User: The target is an HTH marR-type domain-containing protein from Amylibacter, and the sequence may be only one domain of it. The binder is a 63-residue minibinder.
Target sequence: MDSVPDTNRTQLATAVLLEQVLRKTYVRLGPQELQPAQWSALRYFKRTYPEGGTVSELSKFLGVTAGPASRAAHALEQRGLLEARVNPEDKRSTLFCLTPQGKAKLVQDPMLALAQNIAELDPSDQDALAQTLLKLTSLLKIDTS
Starting binder: MKYSDKEKQEIALKLKIRLFELEIKLGSGKSSKSPEELKKQIKEVEKIARKKYGVKIPSIYNQ

The two are predicted to dock like this:
């Protein structure tokens, strides 16, 4: 008898497939394509437009520490996709705001193609996927280091 | 009330999940609640997150 449980192998295969879907979604064709973390930050700043947001707010939304959040925001600013503004409520923090170039870049977001693929699934599979992801996300632990 | 960095991140995650749940219900049309009620609940989540916990998580429907 096989000593490895079949359910453990099934769950591992499922997790690998999830990784492969995301890796395939972010396949880069040009030398200047954004990294996945930079795309995630750009999507956040679309949500905060026009008010903008801070690195601290970004890190809380992404579930990452301030270092990676800061690097993503500054990389987007260097590309002209975000602009920095003085934060009138806290001069020690910077507000990052989406620029017109950042809005234009979001039209090319690879997550839009994945969303189109999801829309092609049967409606029941779309709903099951959404509900399962909500549950799975609730099980994940927060990394605050 | 004061929250640790870990507690703030856990609260932010829970609020984000609730927000995504409401956004999915609004976009799918599968909720028994009207679109107007769902939008009100989204606004309330956004307000609580910002005012009480210092978490800014605006909805995609806030554009």
What does the site look like?

Model: MarR-family proteins are typically bacterial transcription regulators that bind DNA. The site here mixes helix and loop. One part holds the target's Y44, R47 and T48, with the loop residues E51 and G52 close by. Another holds K60 and F61, and a third runs from A130 and L134 through T137 to I142 and T144. The binder lays its first helix along K60, F61 and the A130 to T144 stretch, while its C-terminal loop reaches Y44, R47, T48 and E57. Every structure and every verdict on binding here is computed, drawn from how a structure prediction model rates each variant's interface, and none is measured.

User: Trial 1 is K6I. K6 sits near the start of the binder's helix 1 and only grazes the target's T144. Say we engineer this swap into the binder: gain, loss, or no real change in binding?

Model: No real change is predicted, so the starting binder stays the working design. I6 rests on T144, but the neighboring Q9 loses its contact with the target's K60. Perhaps the small nonpolar gain and that loss offset each other.

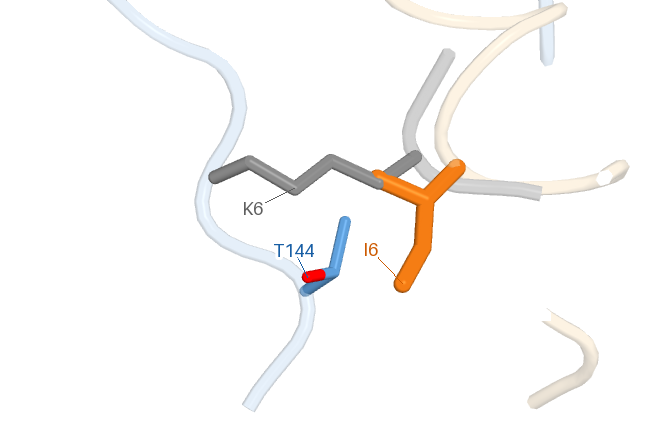
K6I, with the old side chain gray, the new one orange and the target's T144 blue. Only one of the repeated predictions is pictured each time, with dashes for its possible hydrogen bonds; the discussion ignores those that don't recur across predictions.

User: Trial 2 is K56R, in the binder's C-terminal loop. K56 forms salt bridges with the target's E51 and E57, touches T48, and hydrogen-bonds to the backbone of G52. Its own backbone also bonds to Y44. True or false: K56R strengthens binding to the target?

Model: True, predicted binding improves, and R56 joins the working design. R56 keeps the E57 salt bridge, the T48 contact and the bond to G52's backbone, but loses the E51 bridge and the backbone bond to Y44. Meanwhile the binder's P58 gains contact with Y44 and F61, and N62 bonds to R47's backbone. Arginine keeps the positive charge this acidic patch suits, and the better-seated loop may account for the gain.

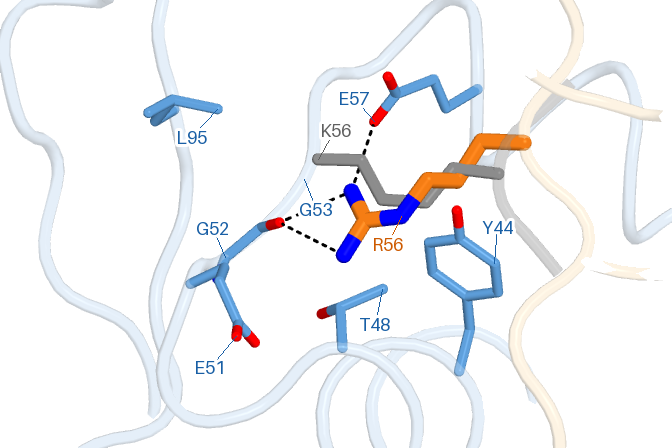
K56R beside the target's Y44, T48, E51, G52 and E57.

User: Trial 3 is Q63N, at the binder's last residue. In the working design, Q63 hydrogen-bonds to the backbone of the target's Y49. In which direction does this swap shift affinity?

Model: Neither; affinity is likely unchanged, and Q63 stays. N63 hardly meets Y49 and the hydrogen bond is gone. Asparagine is a shorter amide, which may be why it falls short. The bond seems to matter little to the prediction.

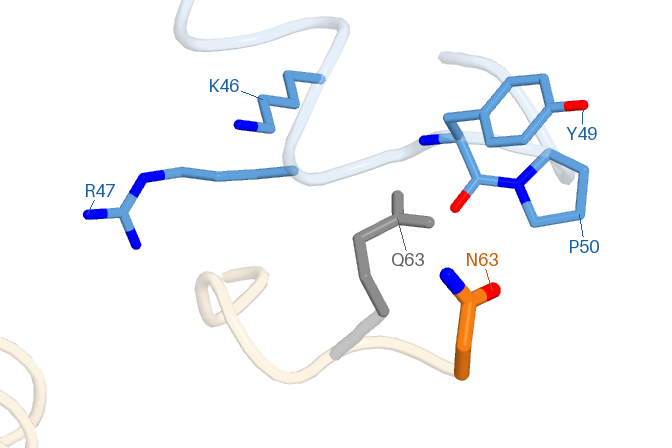
Q63N beside the target's R47, Y49 and P50.

User: Trial 4 combines D5E, K8I, I17Q and R56K. In helix 1, D5 grazes the target's K60, K8 lies against K60, and I17 rests on T137 and S138. In the loop, R56 holds E57, T48 and G52's backbone. What happens to binding in this variant?

Model: It likely goes down, so none of the four swaps is kept. E5 and I8 meet K60 much as before, and Q17 adds a hydrogen bond to T137's backbone. K56 regains its backbone bond to Y44 and keeps the E57 bridge, but P58 loses Y44 and F61. The R56K part reverses the swap that helped in trial 2, so it may contribute, though nothing here separates the four.

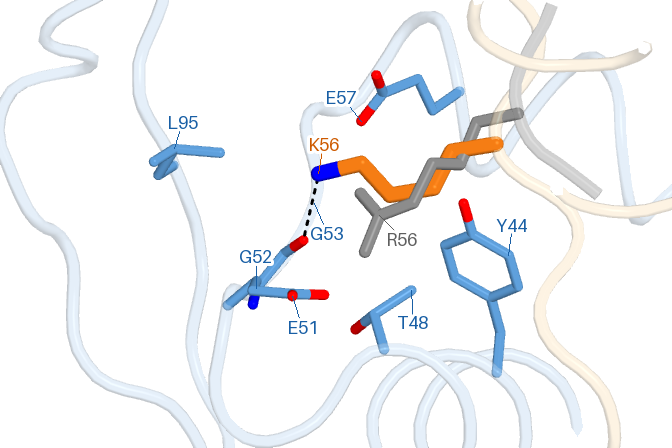
R56K beside the target's Y44, T48, E51, G52 and E57.

User: Trial 5 is A12D. A12 is a small residue in helix 1 that rests on the target's K60. Assuming this variant were built, would it beat the working design at binding the target?

Model: Probably not; it is predicted to fall far short, and A12 stays. D12 scarcely meets K60, despite their opposite charges. K16 gains a bond to K60's backbone, but K8 loses K60 and I57 loses F61. A likely reason is that a charged, polar group suits this close-packed spot less well than a small nonpolar one.

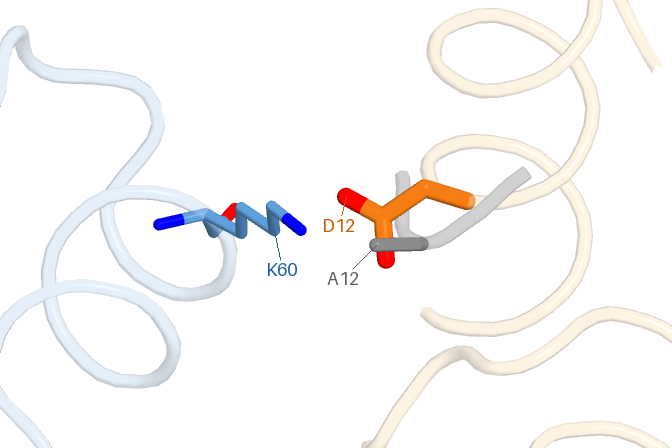
A12D beside the target's K60.

User: Trial 6 is K16R, also in helix 1. K16 lies against the target's F61 and hydrogen-bonds to its backbone. Does this swap reduce how well the binder holds onto the target?

Model: Yes, the predicted hold is reduced, and K16 stays. Yet R16 still lies on F61, still bonds to its backbone, and adds a bond to the backbone of K60. The contacts don't explain the loss.

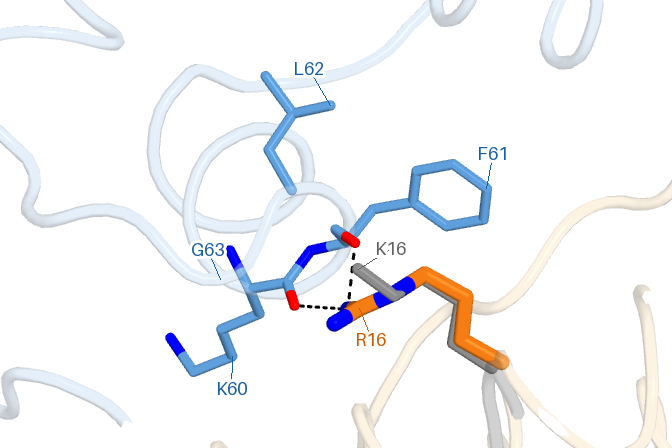
K16R beside the target's K60, F61, L62 and G63.

User: Trial 7 combines E10F, A12Y, I17T and R56S. E10 touches the target's I142, A12 touches K60, and I17 touches T137 and S138. R56 has its E57 salt bridge, its T48 contact and its bond to G52's backbone. Gain, loss, or no real change in binding?

Model: A large loss is predicted, and the working design is unchanged. F10 has no steady contact with the target, and T17 keeps only T137. Y12 reaches both K60 and F61, with a hydrogen bond to F61's backbone. S56 merely brushes Y44 and E57. Serine is short and uncharged, so it cannot replace arginine's salt bridge, which probably hurts, but the four swaps came together and their shares are unknown.

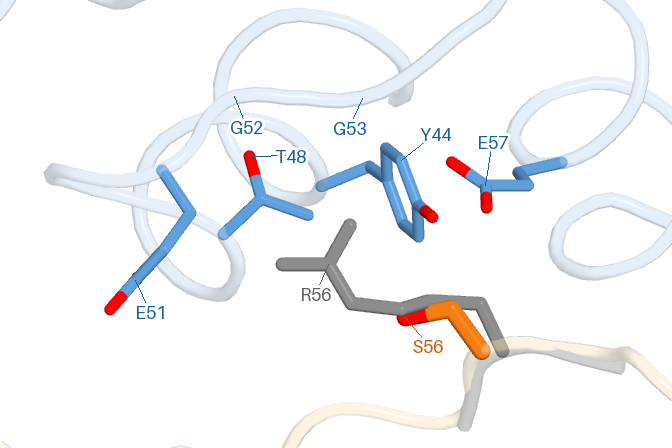
R56S beside the target's Y44, T48, E51, G52 and E57.

User: Trial 8 combines A12W, K30W, P58W and S59Y. A12 rests on the target's K60, K30 is a loop residue that grazes P123, and S59 grazes R47. P58 touches Y44, R47, T48 and F61, and its backbone bonds to R47. True or false: this set strengthens binding?

Model: False; predicted binding gets much weaker, and all four original residues stay. The model cannot place any of the new side chains reliably, so there are no new contacts to read. Four bulky aromatic residues arriving at once may simply not fit, but which of them does the damage can't be told.

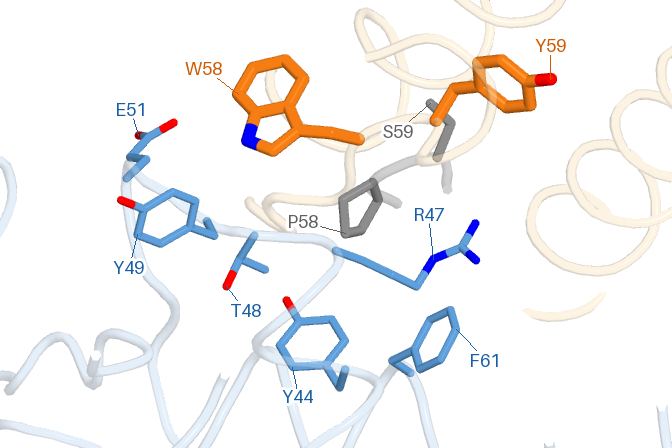
P58W and S59Y beside the target's Y44, R47, T48, Y49, E51 and F61.

User: Trial 9 is I24V, toward the far end of helix 1. I24 rests on the target's A130 and L134. In which direction does the swap shift affinity?

Model: Downward; affinity likely drops, and I24 stays. V24 still meets A130 but no longer L134. Valine is smaller than isoleucine, so the likely reason is lost nonpolar contact.

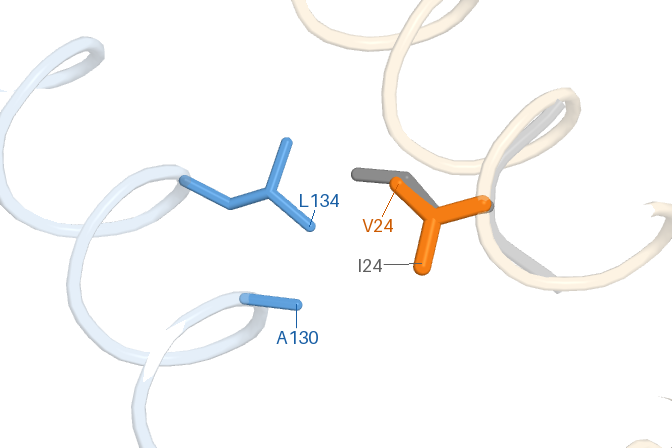
I24V beside the target's A130 and L134.

User: Trial 10 is I57E, in the binder's loop next to R56. I57 rests on the target's F61. What happens to binding in this variant?

Model: It likely goes down, by a large margin, and I57 stays. The binder's new glutamate still touches F61, and the binder's R50 and R56 both gain salt bridges with the target's E51. Against that, K8 and A12 lose K60, and K16 loses its contact with F61. A charged side chain is a poor partner for an aromatic ring, which may be the root of it.

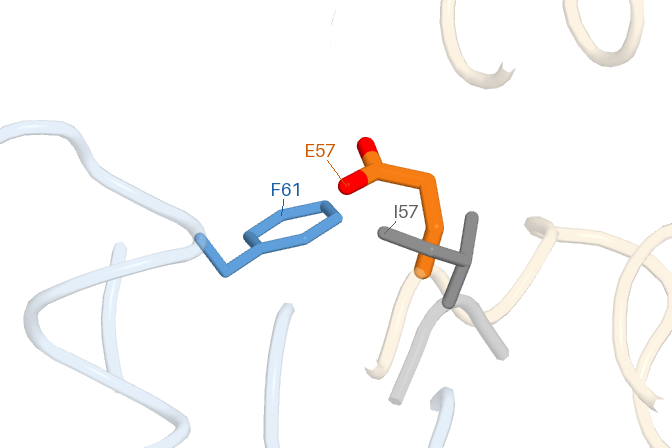
I57E beside the target's F61.

User: Trial 11 is P58E. P58 is the loop proline that touches the target's Y44, R47, T48 and F61, with a backbone bond to R47. Assuming this variant were built, would it beat the working design?

Model: Probably not; it is expected to fall far short, and P58 stays. E58 has no reliable placement, so its contacts can't be read. One plausible reason is that a charged, flexible residue gives up proline's compact nonpolar surface against Y44 and F61.

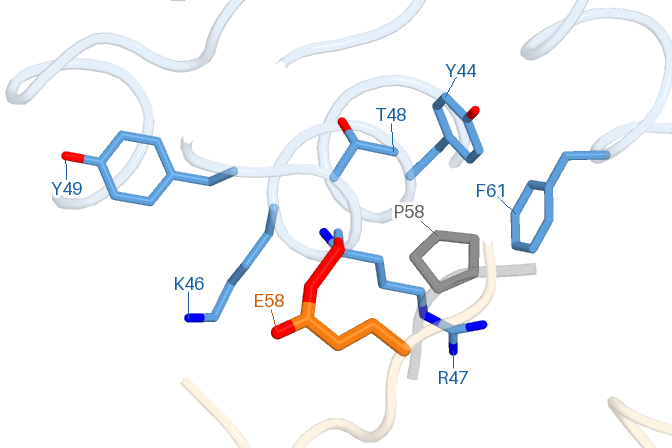
P58E beside the target's Y44, R47, T48, Y49 and F61.

User: Trial 12 is L13R, in helix 1. L13 rests on the target's I142. Does this swap reduce how well the binder holds on?

Model: No, the predicted hold is unaffected, and L13 stays because the swap brings no gain. R13 gives up I142 but hydrogen-bonds to the backbones of T137 and S138 and lies against K141. Elsewhere, N62 gains a bond to Y49's backbone. New polar contacts may be making up for the lost nonpolar one.

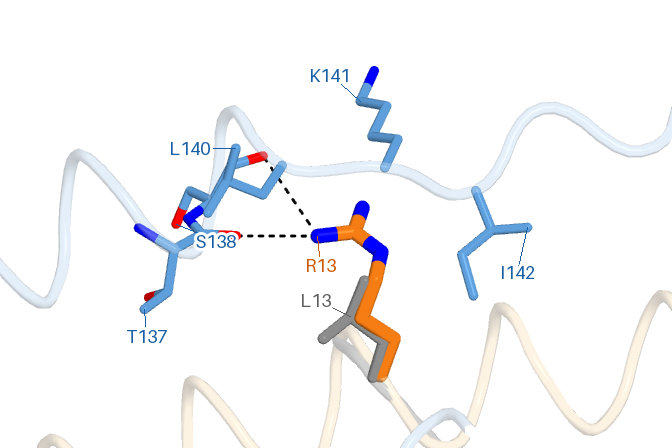
L13R beside the target's T137, S138, L140, K141 and I142.

User: Trial 13 is I57V. I57 is still the loop residue resting on the target's F61. Gain, loss, or no real change in binding?

Model: A gain is predicted, and V57 joins R56 in the working design. V57 keeps the contact with F61, and the binder's R50 and R56 both form salt bridges with E51. Those same bridges appeared with I57E, which fared far worse, so they can't be the whole story. Valine stays nonpolar while being slightly smaller, which may suit the ring better.

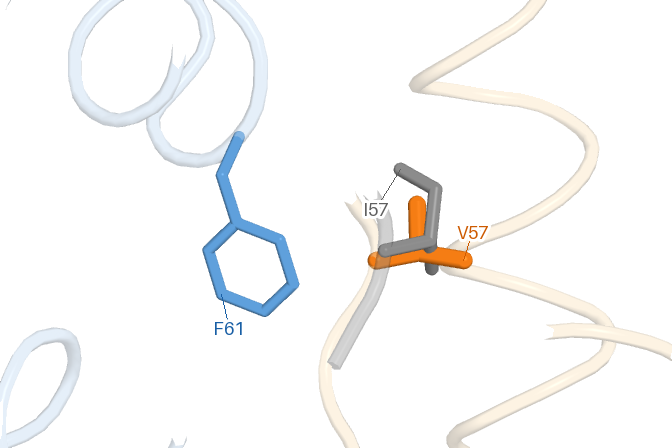
I57V beside the target's F61.

User: Trial 14 combines K6Q, Q9M, I17V and K39L. K6 has no steady contact, Q9 touches the target's K60, I142 and T144, and I17 touches T137 and S138. K39, in helix 2, doesn't meet the target. True or false: this set strengthens binding?

Model: True, predicted binding improves, and all four swaps are carried forward. Q6 hydrogen-bonds to T144 and to I142's backbone. M9 keeps all three of Q9's contacts, V17 keeps T137 but not S138, and L39 still touches nothing on the target. Nearby, D5 gains K60 and L13 gains L140. Q6's new hydrogen bonds are a plausible contributor, but the four swaps were not tested apart.

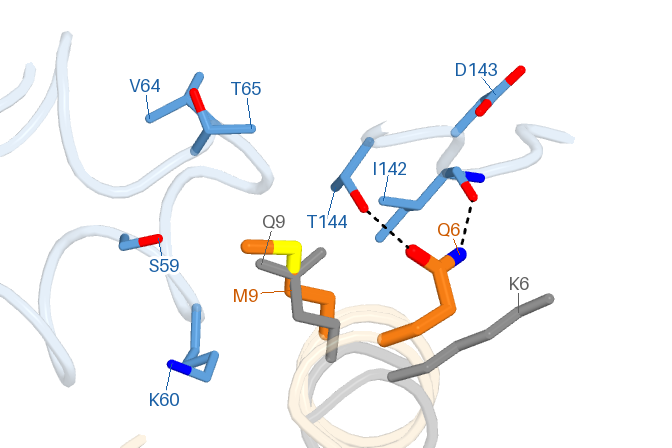
K6Q and Q9M beside the target's K60, T65, I142, D143 and T144.

User: Trial 15 is S59W, in the binder's loop just after P58. S59 merely grazes the target's R47. In which direction does the swap shift affinity?

Model: Downward; affinity likely drops a great deal, and S59 stays. W59 only grazes R47 too, so the contacts don't show why. The large aromatic side chain may crowd the loop without earning any contact in return.

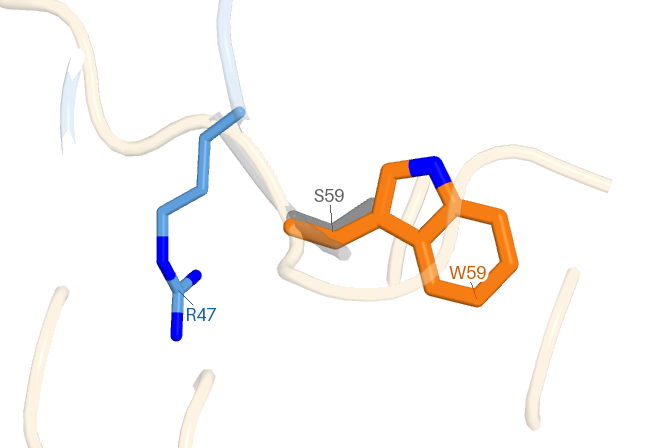
S59W beside the target's R47.

User: Trial 16 is E23D, in helix 1. E23 forms a salt bridge with the target's R47. What happens to binding in this variant?

Model: It likely goes down, and E23 stays. D23 has no steady contact with the target, so the bridge is lost. M9 picks up G63, while A12 loses K60. Aspartate carries the same charge on a shorter side chain, so it probably cannot reach R47.

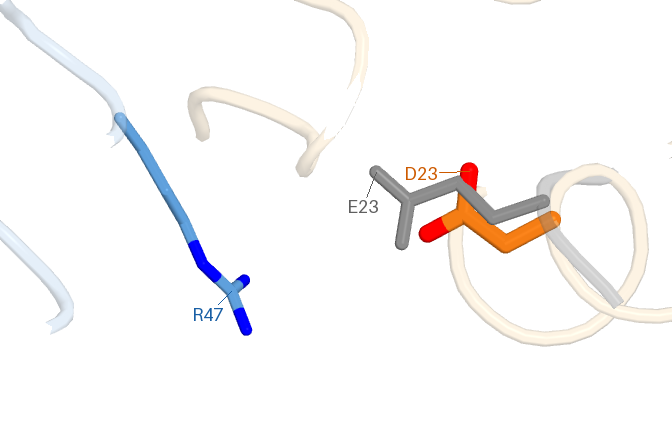
E23D beside the target's R47.

User: Trial 17 is L13M. In the working design, L13 rests on the target's L140 and I142. Assuming this variant were built, would it beat the working design?

Model: Probably not; they are predicted to be even, and L13 stays. M13 keeps I142 but loses L140. M9 gains G63, while D5 loses K60. Both side chains are nonpolar and similar in size, which fits so small an effect.

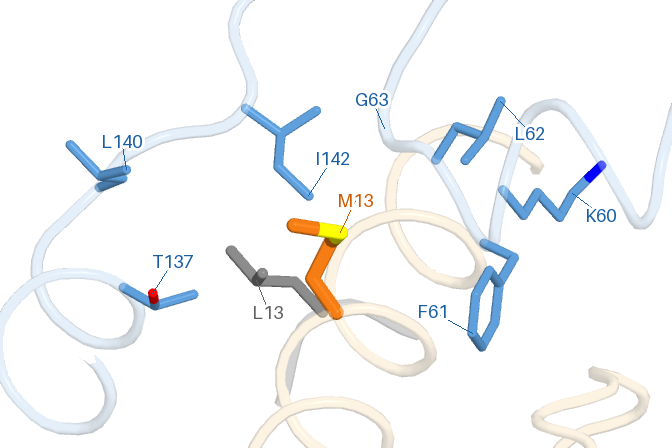
L13M beside the target's F61, G63, T137, L140 and I142.

User: Trial 18 is V17A, in helix 1. V17 rests on the target's T137. Does this swap reduce how well the binder holds on?

Model: No, the predicted hold is unaffected, and V17 stays. A17 only brushes L134 and T137. Alanine is smaller, so less contact is expected, but this spot seems to add little to the prediction.

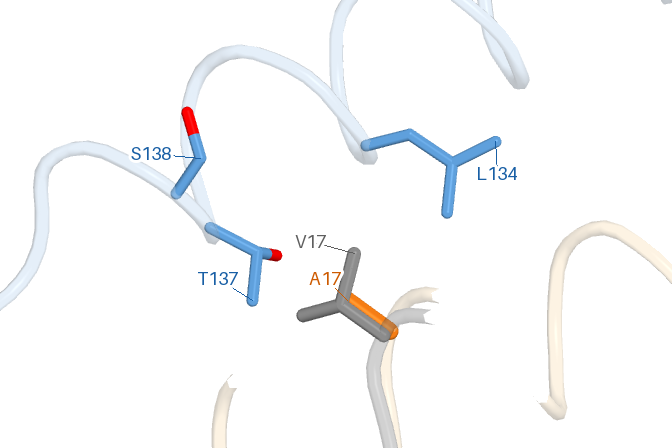
V17A beside the target's L134, T137 and S138.

User: Which design is best overall?

Model: The one standing after trial 14, with K6Q, Q9M, I17V, K39L, K56R and I57V. It is predicted to bind far better than the starting binder, though whether it binds at all is untested.
Final binder: MKYSDQEKMEIALKLKVRLFELEIKLGSGKSSKSPEELLKQIKEVEKIARKKYGVRVPSIYNQ

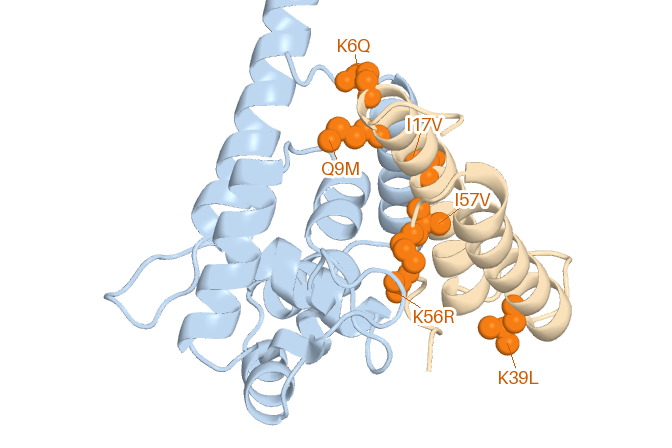
The whole final complex, with the target pale blue, the binder pale orange and the side chains that differ from the start shown as orange spheres.

User: So what does this target want from a binder?

Model: The predictions favor a charge-matched loop with a nonpolar core. At position 56, they favor a long, positively charged side chain facing the target's E51 and E57, with arginine ahead of lysine. At 57, a compact nonpolar residue suits F61, with valine ahead of isoleucine and glutamate far behind. Proline is favored at 58, beside Y44 and F61: glutamate there is far worse, and tryptophan failed only as part of a group. At 59, a small serine is far better than tryptophan.

On helix 1, the predictions favor glutamate at 23, long enough to reach R47, and isoleucine at 24, large enough to cover both A130 and L134. Position 12, against K60, favors small alanine. Aspartate is far worse there, and tyrosine and tryptophan appeared only in groups that did badly. Lysine beats arginine at 16, for reasons the contacts don't reveal.

Other positions are more forgiving. Leucine, methionine and arginine come out even at 13, as do valine and alanine at 17, and glutamine and asparagine at 63. Glutamine at 6 and methionine at 9 came in with a helpful group, so their separate worth remains open.

What to avoid, on these predictions, is charge against F61, bulk at 59, and shortened side chains where a salt bridge or nonpolar contact depends on reach. A new contact alone is no guarantee: several losing variants gained some.